Target, flavin reductase from Micromonospora: MTGGAERSGRRSDEHAPVTPGWSCGSCGEDWPCATRRSRLLEEYGDRATLSIYLGSCLAAATQDLHGSSVTSLQDRFIGWLPRGPRSS

Starting antibody Fv, numbered sequentially along each chain (H: heavy, L: light, target residues unprefixed): VH: QLQLQESGPGLVKPSETLTLTCTVSGGSITSSGDLWVWIRQPPGKGLEWIGHIFGSGNTNYNPSLKSRVTVSVDTSKNQFSLKLNSVAATDTALYYCARIEAKGKIKGFDIWGQGTLVTVSS VL: QSALTQPASVSGSPGQSITISCTGTSSDFGAFDIVSWYQQHPGKAPELMIYKVSKRPSGVSDRFSGSKSGNTASLTISGLQAEDEADYYCSSVSVNTAFVFGGGTKLTVL

The two are predicted to dock like this:
């Protein structure tokens, strides 16, 4: 379904965040959703690199989501990343 | 191949807004995952991270400057910009734009512009 | 004000090895070791010498090496040469995913 609710420059399967609420624009779940998380892990060869990207998202989300604690947002955006001491 | 070039005024009056632009050539600013970064260096002093923007539009800023700074992307011109409000003499610095290649192989600030000196003076 | 601590200056003679330290708090270093080092000659933009603690970009001499133990990162330059005389900066990514630079170290080659 190529819905008219999204801008023409975005595909419906991108799973991009809809700000300021930070829901997934494709599936409606809290961003980053399960699909986006899987794609991010595939796209980034380095969890350290991914943490910088997600940190920028976290910084923006902290400004938008005043009702959430910093700890809960850190868990949501960064805390799901696998910890791999052997890969570091 | 990828090159960065700062442009903007060399002189700005106190309390005014500084606007700088970094032009990206030899690559696309919309490559997902890359960070486009502003860093400054006051004369005779060290480096200070100002903030950065991903091609997707997400930003992060130095907390000490956050209330005065905006970084933005203009994809049609392959540029990103720095806006610093209410400048003072302490904002006099050499301003650099830089890149971090984020997807695949993170390498720190691996490409820098040559820098542009901005003097804040009445 | 959140800068990593580096010595203001270090010096060495040609052929010697020197080490520049870079110390922060645990909050200055994030969960992932993203530490980099930059060389800056006068009038020039900084150049990346070391990333991810110990990795060298292509084109950087193996005389440059990096390490980290606890909250202190180190840049070691072996076989000092006159052209190594420059300012050196470390950088890290904090727990808040902000970039932090060290205050810089001036290396003088005697």
């Amino acid at each position: 379904m190529t819905g008219g609710a999204e801008r023409s420059g975005r595909r419906s399967d991108e799973h991009a965040p809809v700000t300021p609420g930070w829901s997934c624009g494709s599936c409606g779940e809290d961003w980053p959703c399960a699909t986006r998380r899987s794609r991010l892990l595939e796209e980034y060869g380095d969890r350290a690199t991914l943490s910088i990207y997600l940190g920028s998202c976290l910084a923006a989300a902290t400004q938008d989501l005043h009702g959430s604690s910093v700890t809960s947002l850190q868990d949501r955006f960064i805390g799901w990343l696998p910890r791999g001491p052997r890969s570091s | 191949q990828l090159q960065l070039q700062e442009s903007g005024p060399g002189l700005v009056k106190p309390s005014e807004t500084l606007t700088l632009t970094c032009t990206v050539s030899g690559g696309s600013i919309t490559s997902s995952g890359d960070l486009w970064v502003w860093i400054r260096q006051p004369p005779g002093k060290g480096l200070e991270w100002i903030g950065h923007i991903f091609g997707s539009g997400n930003t992060n800023y130095n907390p000490s400057l956050k209330s005065r700074v905006t970084v933005s992307v203009d994809t049609s011109k392959n540029q990103f910009s720095l806006k610093l409000n209410s400048v003072a003499a302490t904002d006099t610095a050499l301003y650099y734009c830089a890149r971090i290649e984020a997807k695949g192989k993170i390498k720190g600030f691996d490409i820098w512009g040559q820098g542009t000196l901005v003097t804040v003076s009445s | 004000q959140s800068a990593l601590t580096q010595p203001a200056s270090v010096s060495g003679s040609p052929g010697q090895s020197i080490t520049i330290s870079c110390t922060g708090t645990s909050s200055d270093f994030g969960a992932f070791d993203i530490v980099s080092w930059y060389q800056q000659h006068p009038g020039k933009a900084p150049e990346l010498m070391i990333y991810k603690v110990s990795k060298r970009p292509s084109g950087v001499s193996d005389r440059f090496s990096g390490s980290k133990s606890g909250n202190t990162a180190s840049l070691t330059i072996s076989g000092l040469q006159a052209e190594d005389e420059a300012d050196y900066y470390c950088s890290s990514v904090s727990v808040n995913t902000a970039f932090v630079f060290g205050g810089g170290t001036k290396l003088t080659v005697l």

All structures and binding changes described here were computed, and none was measured.

## Design 1: H:N60L and H:K103W

With H:N60L and H:K103W, the antibody was predicted to bind more weakly than the starting design. Both mutations traded polar side chains for hydrophobic ones, in CDR-H2 and CDR-H3 respectively. Neither antibody could be placed reliably on the target, so the cause stayed open.

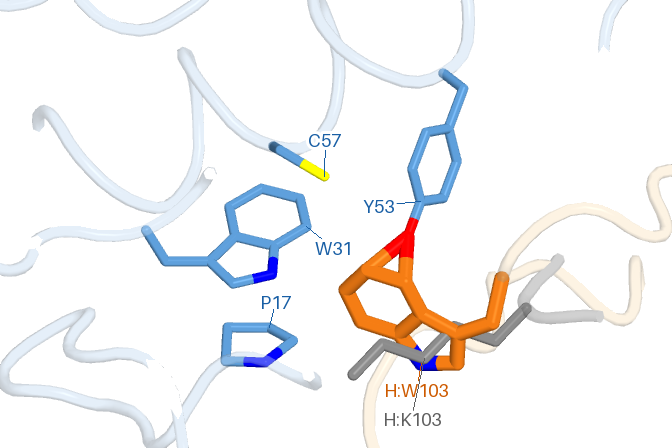
H:K103W near target P17, W31, Y53 and C57, with the old binder laid onto the new pose (old side chain gray, new orange, target blue). These views use one predicted model apiece and draw its polar contacts as dashes; the discussion ignores those that don't recur across predictions.

## Design 2: H:F54S

Next came H:F54S, which worsened predicted binding relative to the start. It removed an aromatic ring from CDR-H2, but the placement was again too uncertain to interpret.

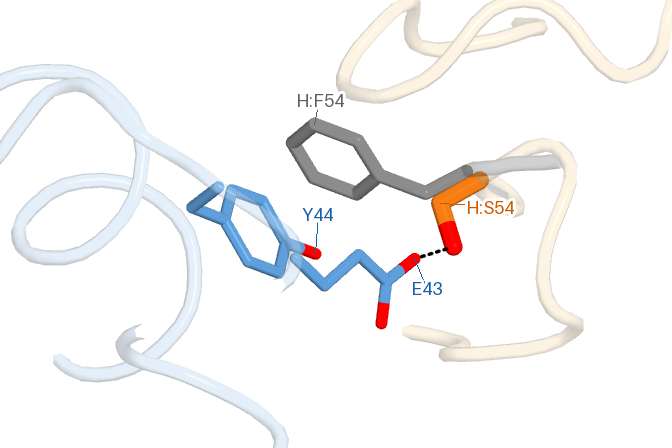
H:F54S near target E43 and Y44, with the old binder laid onto the new pose.

## Design 3: H:I106S and L:F32Y

Computed affinity was essentially unaltered by H:I106S in CDR-H3 together with L:F32Y in CDR-L1. No dependable binding mode emerged, and the start remained the current lead.

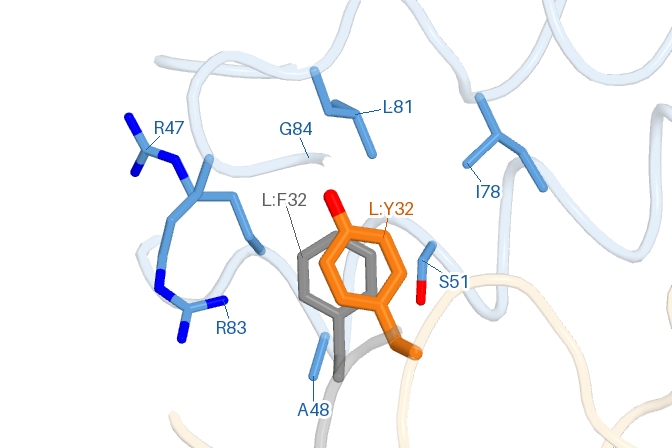
L:F32Y among target R47, A48, S51, L81 and R83.

## Design 4: H:A102L

In the H:A102L variant, predicted recognition of the target was far better. The complex now had a well-defined pose, with this CDR-H3 leucine against target Y44, T49 and I52 and a backbone hydrogen bond to T49. Leucine probably filled a largely nonpolar patch that alanine was too short to cover. This became the current lead.

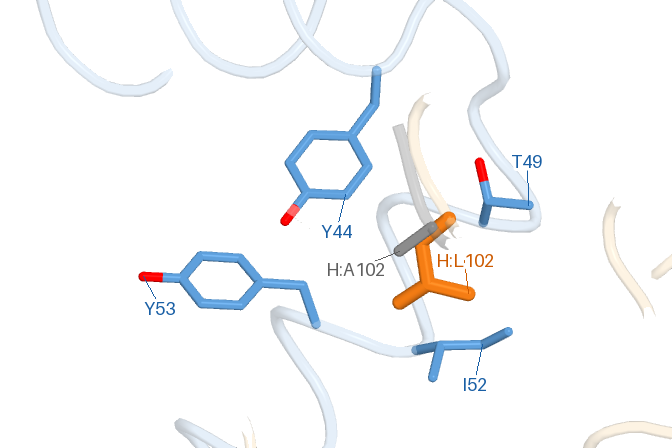
H:A102L beside target Y44, T49, I52 and Y53.

## Design 5: H:F54Y

With H:F54Y, the modelled interaction was greatly weakened. The phenylalanine had rested on target Y53 and S56, whereas tyrosine lay against Y44 and Y53 and hydrogen-bonded to Y44. The antibody shifted, bringing H:K107 onto I52, L:K52 onto A48 and L:V93 onto G55. Despite these additions, accommodating the hydroxyl seemed to cost a better overall fit.

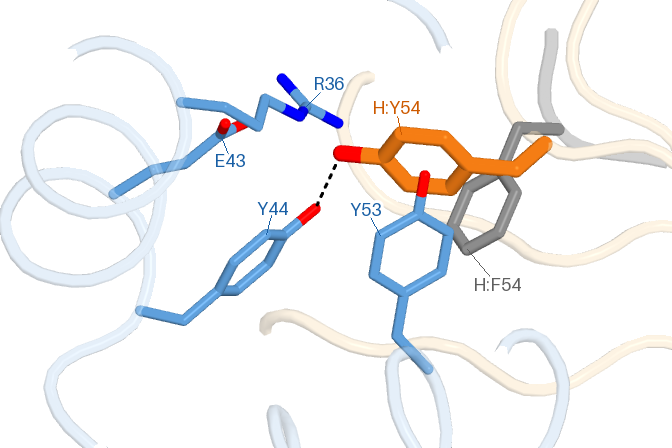
H:F54Y near target R36, E43, Y44 and Y53, with the old binder laid onto the new pose.

## Design 6: L:V95Q

The L:V95Q design was expected to bind about as strongly as the current lead, and was not kept. This CDR-L3 valine had only grazed target L58, and glutamine found no lasting partner. The pose moved, with L:F32 reaching R47 and L:T97 reaching S51 and G55, for no apparent net benefit.

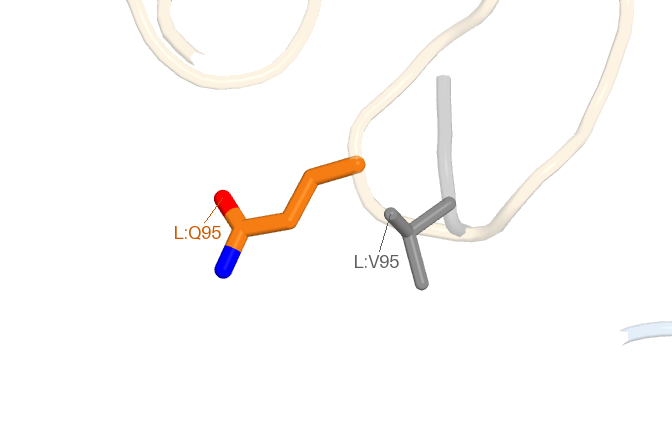
L:V95Q, with the old binder laid onto the new pose and no target residue close enough to draw.

## Design 7: H:F54S

H:F54S, now made alongside H:L102, reduced predicted binding. Serine gave up the ring's contacts with target Y53 and S56. H:L102 reached Y53 as the antibody resettled, but that apparently could not replace the lost aromatic surface.

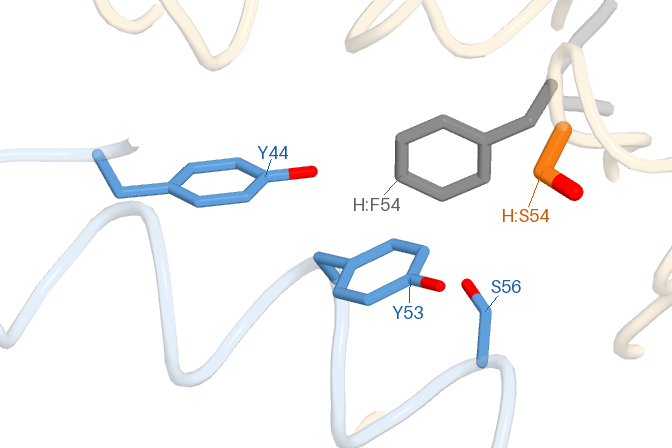
H:F54S near target Y44, Y53 and S56.

## Design 8: H:N58L and L:V95Q

Predicted affinity improved with H:N58L and L:V95Q together. In CDR-H2, asparagine had merely brushed target Y53, S56 and C57, while leucine packed against them. L:Q95 again had no stable contact, the L:F32 and L:T97 contacts of design 6 reappeared, and H:F54 left S56.

Since L:V95Q alone had been neutral, the gain most likely came from leucine covering the tyrosine ring and cysteine better than a polar amide could. Both mutations were carried forward in the current lead.

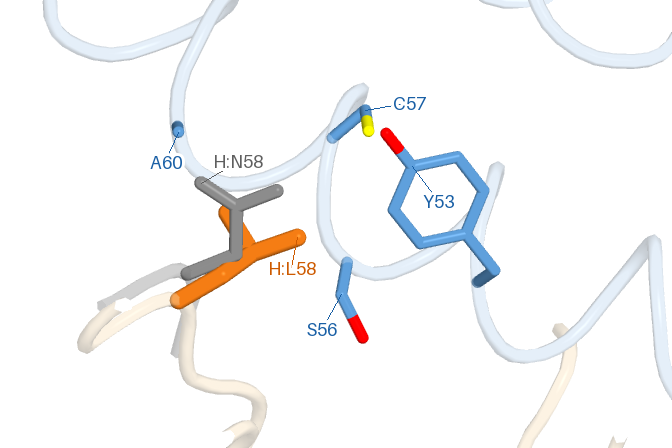
H:N58L beside target Y53, S56, C57 and A60.

## Design 9: H:L102Y

In the H:L102Y variant, modelled recognition was far poorer. Tyrosine kept the packing and backbone hydrogen bond at target T49 but lost Y44 and I52. The pose changed, H:F54 picked up I52 and S56, and H:K107 lost its hydrogen bond to the Y44 backbone. The long, rigid side chain probably did not fit where leucine had sat.

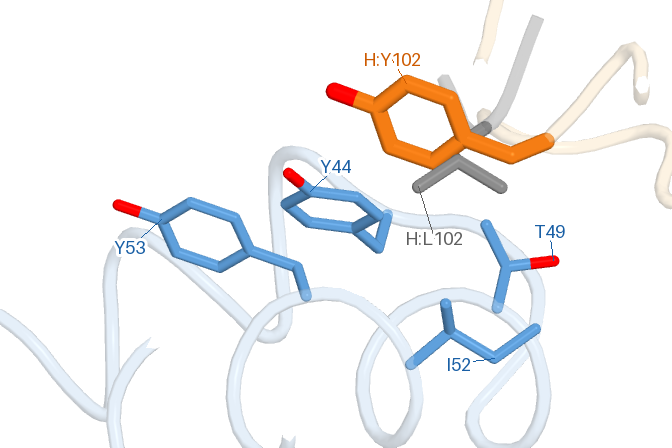
H:L102Y near target Y44, T49, I52 and Y53.

## Design 10: L:F99V

The computed interaction was much weakened by L:F99V. This CDR-L3 phenylalanine had leaned on target I52, and with valine the antibody could no longer be positioned with confidence. The ring may have been needed to reach I52 or to support the neighbouring loops.

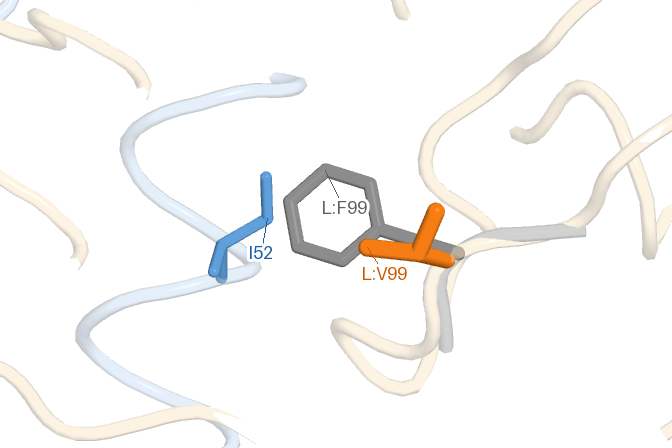
L:F99V near target I52, with the variant laid onto the earlier design's pose.

## Design 11: H:F54Y

Evaluated with H:L58 and L:Q95 present, H:F54Y was predicted to bind more weakly than the current lead. Tyrosine retained the contact with target Y53 and again hydrogen-bonded to Y44. The contacts alone did not explain the loss, though stripping water from a hydroxyl can cost more than its new bond returns.

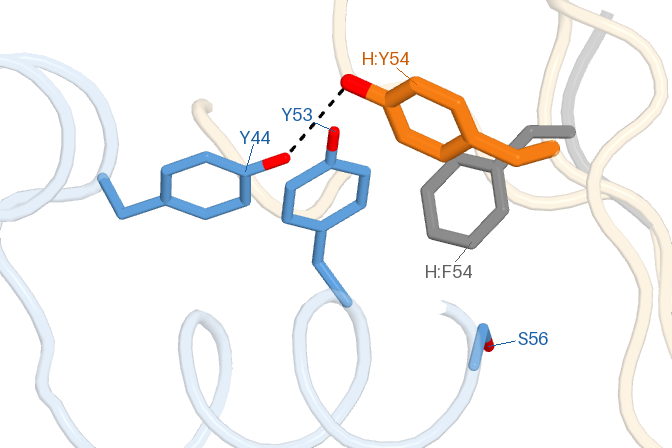
H:F54Y beside target Y44, Y53 and S56.

## Design 12: H:L102N

Then came H:L102N, which sharply worsened predicted binding. Asparagine still touched target Y44 and T49, but lost I52 and the backbone hydrogen bond. As the antibody moved, H:K107 let go of the Y44 backbone and T49, and L:T97 left S51. Asparagine is close to leucine in size, so the patch appeared to need hydrophobic character as well as shape.

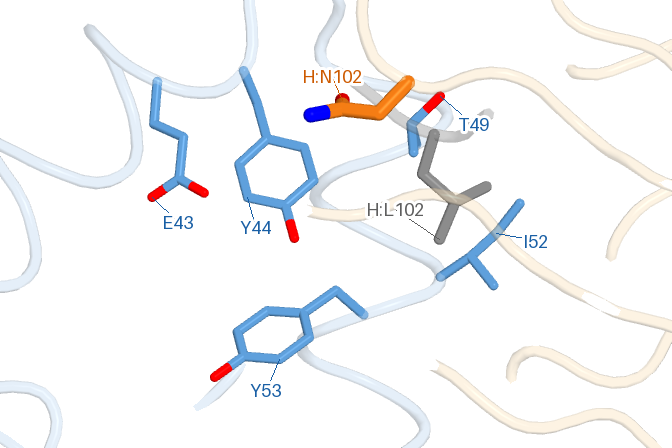
H:L102N near target E43, Y44, T49, I52 and Y53.

## Design 13: L:I34S

Expected affinity improved with L:I34S, and this design became the current lead. The CDR-L1 isoleucine had pressed on target A48, which serine only skimmed, and L:F32 lost its contact with S51. These losses offered no direct explanation. Possibly a small polar residue eased crowding beside A48.

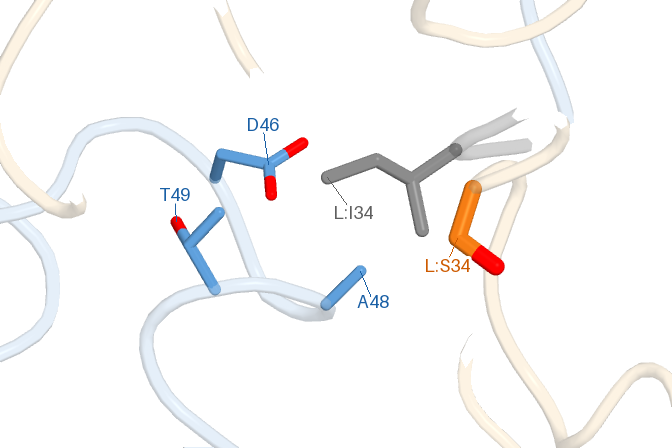
L:I34S near target D46, A48 and T49.

## Design 14: H:F54G and L:Q95V

With H:F54G and the reversion L:Q95V, predicted recognition was poorer. Glycine had no side chain to offer target Y53, and H:L58 also came off that residue, although H:L102 gained it. The restored valine met I78. The mutations were not separated here, but the earlier results with H:F54S and L:V95Q made the missing ring the likelier cause.

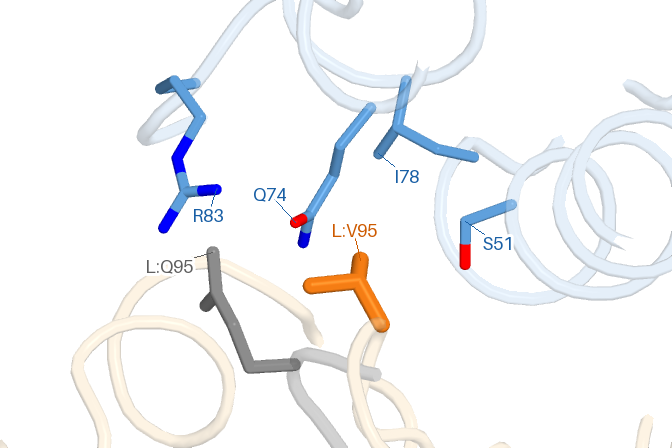
L:Q95V near target S51, Q74, I78 and R83.

## Design 15: H:L102F

In the H:L102F variant, the modelled interaction was weakened. Phenylalanine still covered target Y44, T49 and I52, but the backbone hydrogen bond went. L:F32 regained S51, while H:K103 lost its packing on E43 and Y44 and its salt bridge to E43. The ring seemed to satisfy the hydrophobic patch while displacing the adjoining part of the loop.

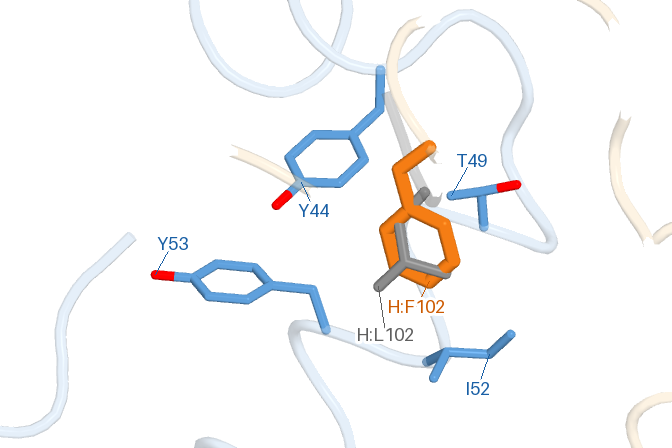
H:L102F beside target Y44, T49, I52 and Y53.

## Design 16: H:K103S

The H:K103S design was predicted to bind far more weakly than the current lead. Lysine had lain along target E43 and Y44 and formed a salt bridge with E43, whereas serine kept only Y44. The bridge between L:K52 and D46 also disappeared, suggesting that charge pairing along this acidic edge mattered considerably.

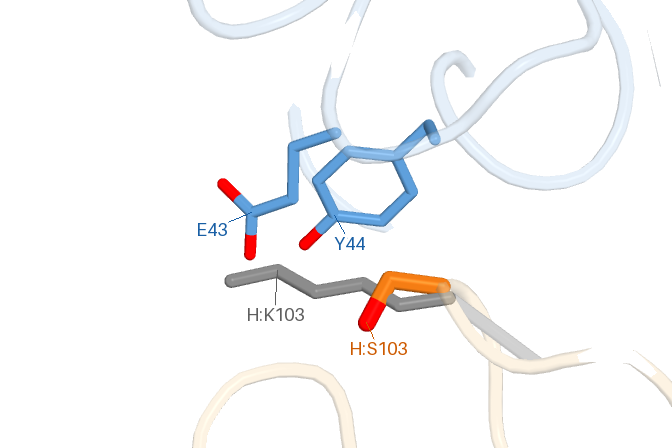
H:K103S beside target E43 and Y44.

## Design 17: L:S54R

L:S54R left computed binding about where it was. Neither serine nor arginine at this CDR-L2 position engaged the target consistently, so the added charge presumably had no partner. The current lead was retained.

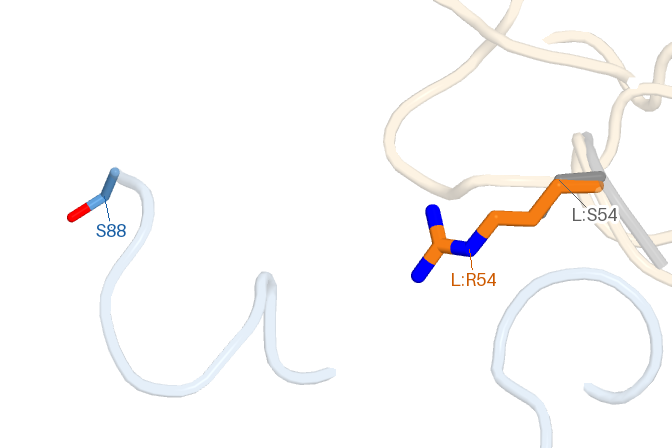
L:S54R with target S88.

## The overall best design

Design 13 ranked highest, with far better predicted binding than the start and a confidently modelled interface. It carried H:N58L, H:A102L, L:I34S and L:V95Q.

Its sequence: VH: QLQLQESGPGLVKPSETLTLTCTVSGGSITSSGDLWVWIRQPPGKGLEWIGHIFGSGLTNYNPSLKSRVTVSVDTSKNQFSLKLNSVAATDTALYYCARIELKGKIKGFDIWGQGTLVTVSS VL: QSALTQPASVSGSPGQSITISCTGTSSDFGAFDSVSWYQQHPGKAPELMIYKVSKRPSGVSDRFSGSKSGNTASLTISGLQAEDEADYYCSSVSQNTAFVFGGGTKLTVL

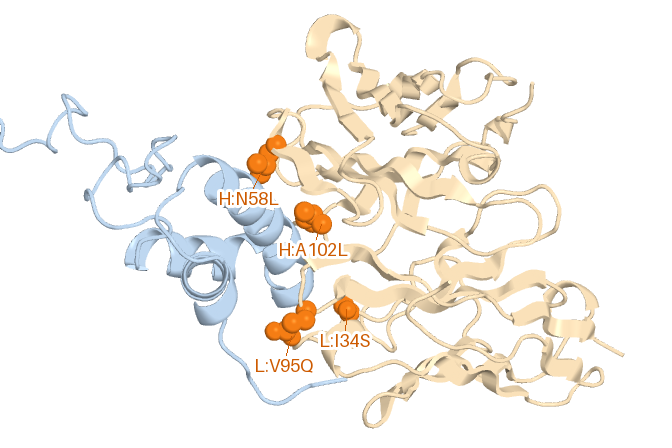
The whole final complex, with the target pale blue, the binder pale orange and side chains that differ from the start as orange spheres.

## What the target wants

The predictions favored hydrophobic cover for target Y44 and the helical stretch from T49 to C57. Leucine suited H:102 better than the smaller, polar or aromatic alternatives tried. Phenylalanine at L:99 joined L:V93 against I52, while phenylalanine at H:54 and leucine at H:58 shared Y53. Further packing came from L:F32 on R47, A48 and L81, and from L:T97 on S51 and G55.

Around this core, they favored positive charges with definite partners, H:K103 for E43 and L:K52 for D46. Hydrogen bonds ran from H:K107 to the Y44 backbone and from H:H52 to S56, although among these polar residues only H:K103 was mutated. Serine was preferred to isoleucine at L:34, and L:54 and L:95 tolerated the changes tried alone.

The predictions argued against removing the rings at H:54 or L:99, adding a hydroxyl to H:F54, putting a ring or an amide at H:102, and giving up the lysine at H:103.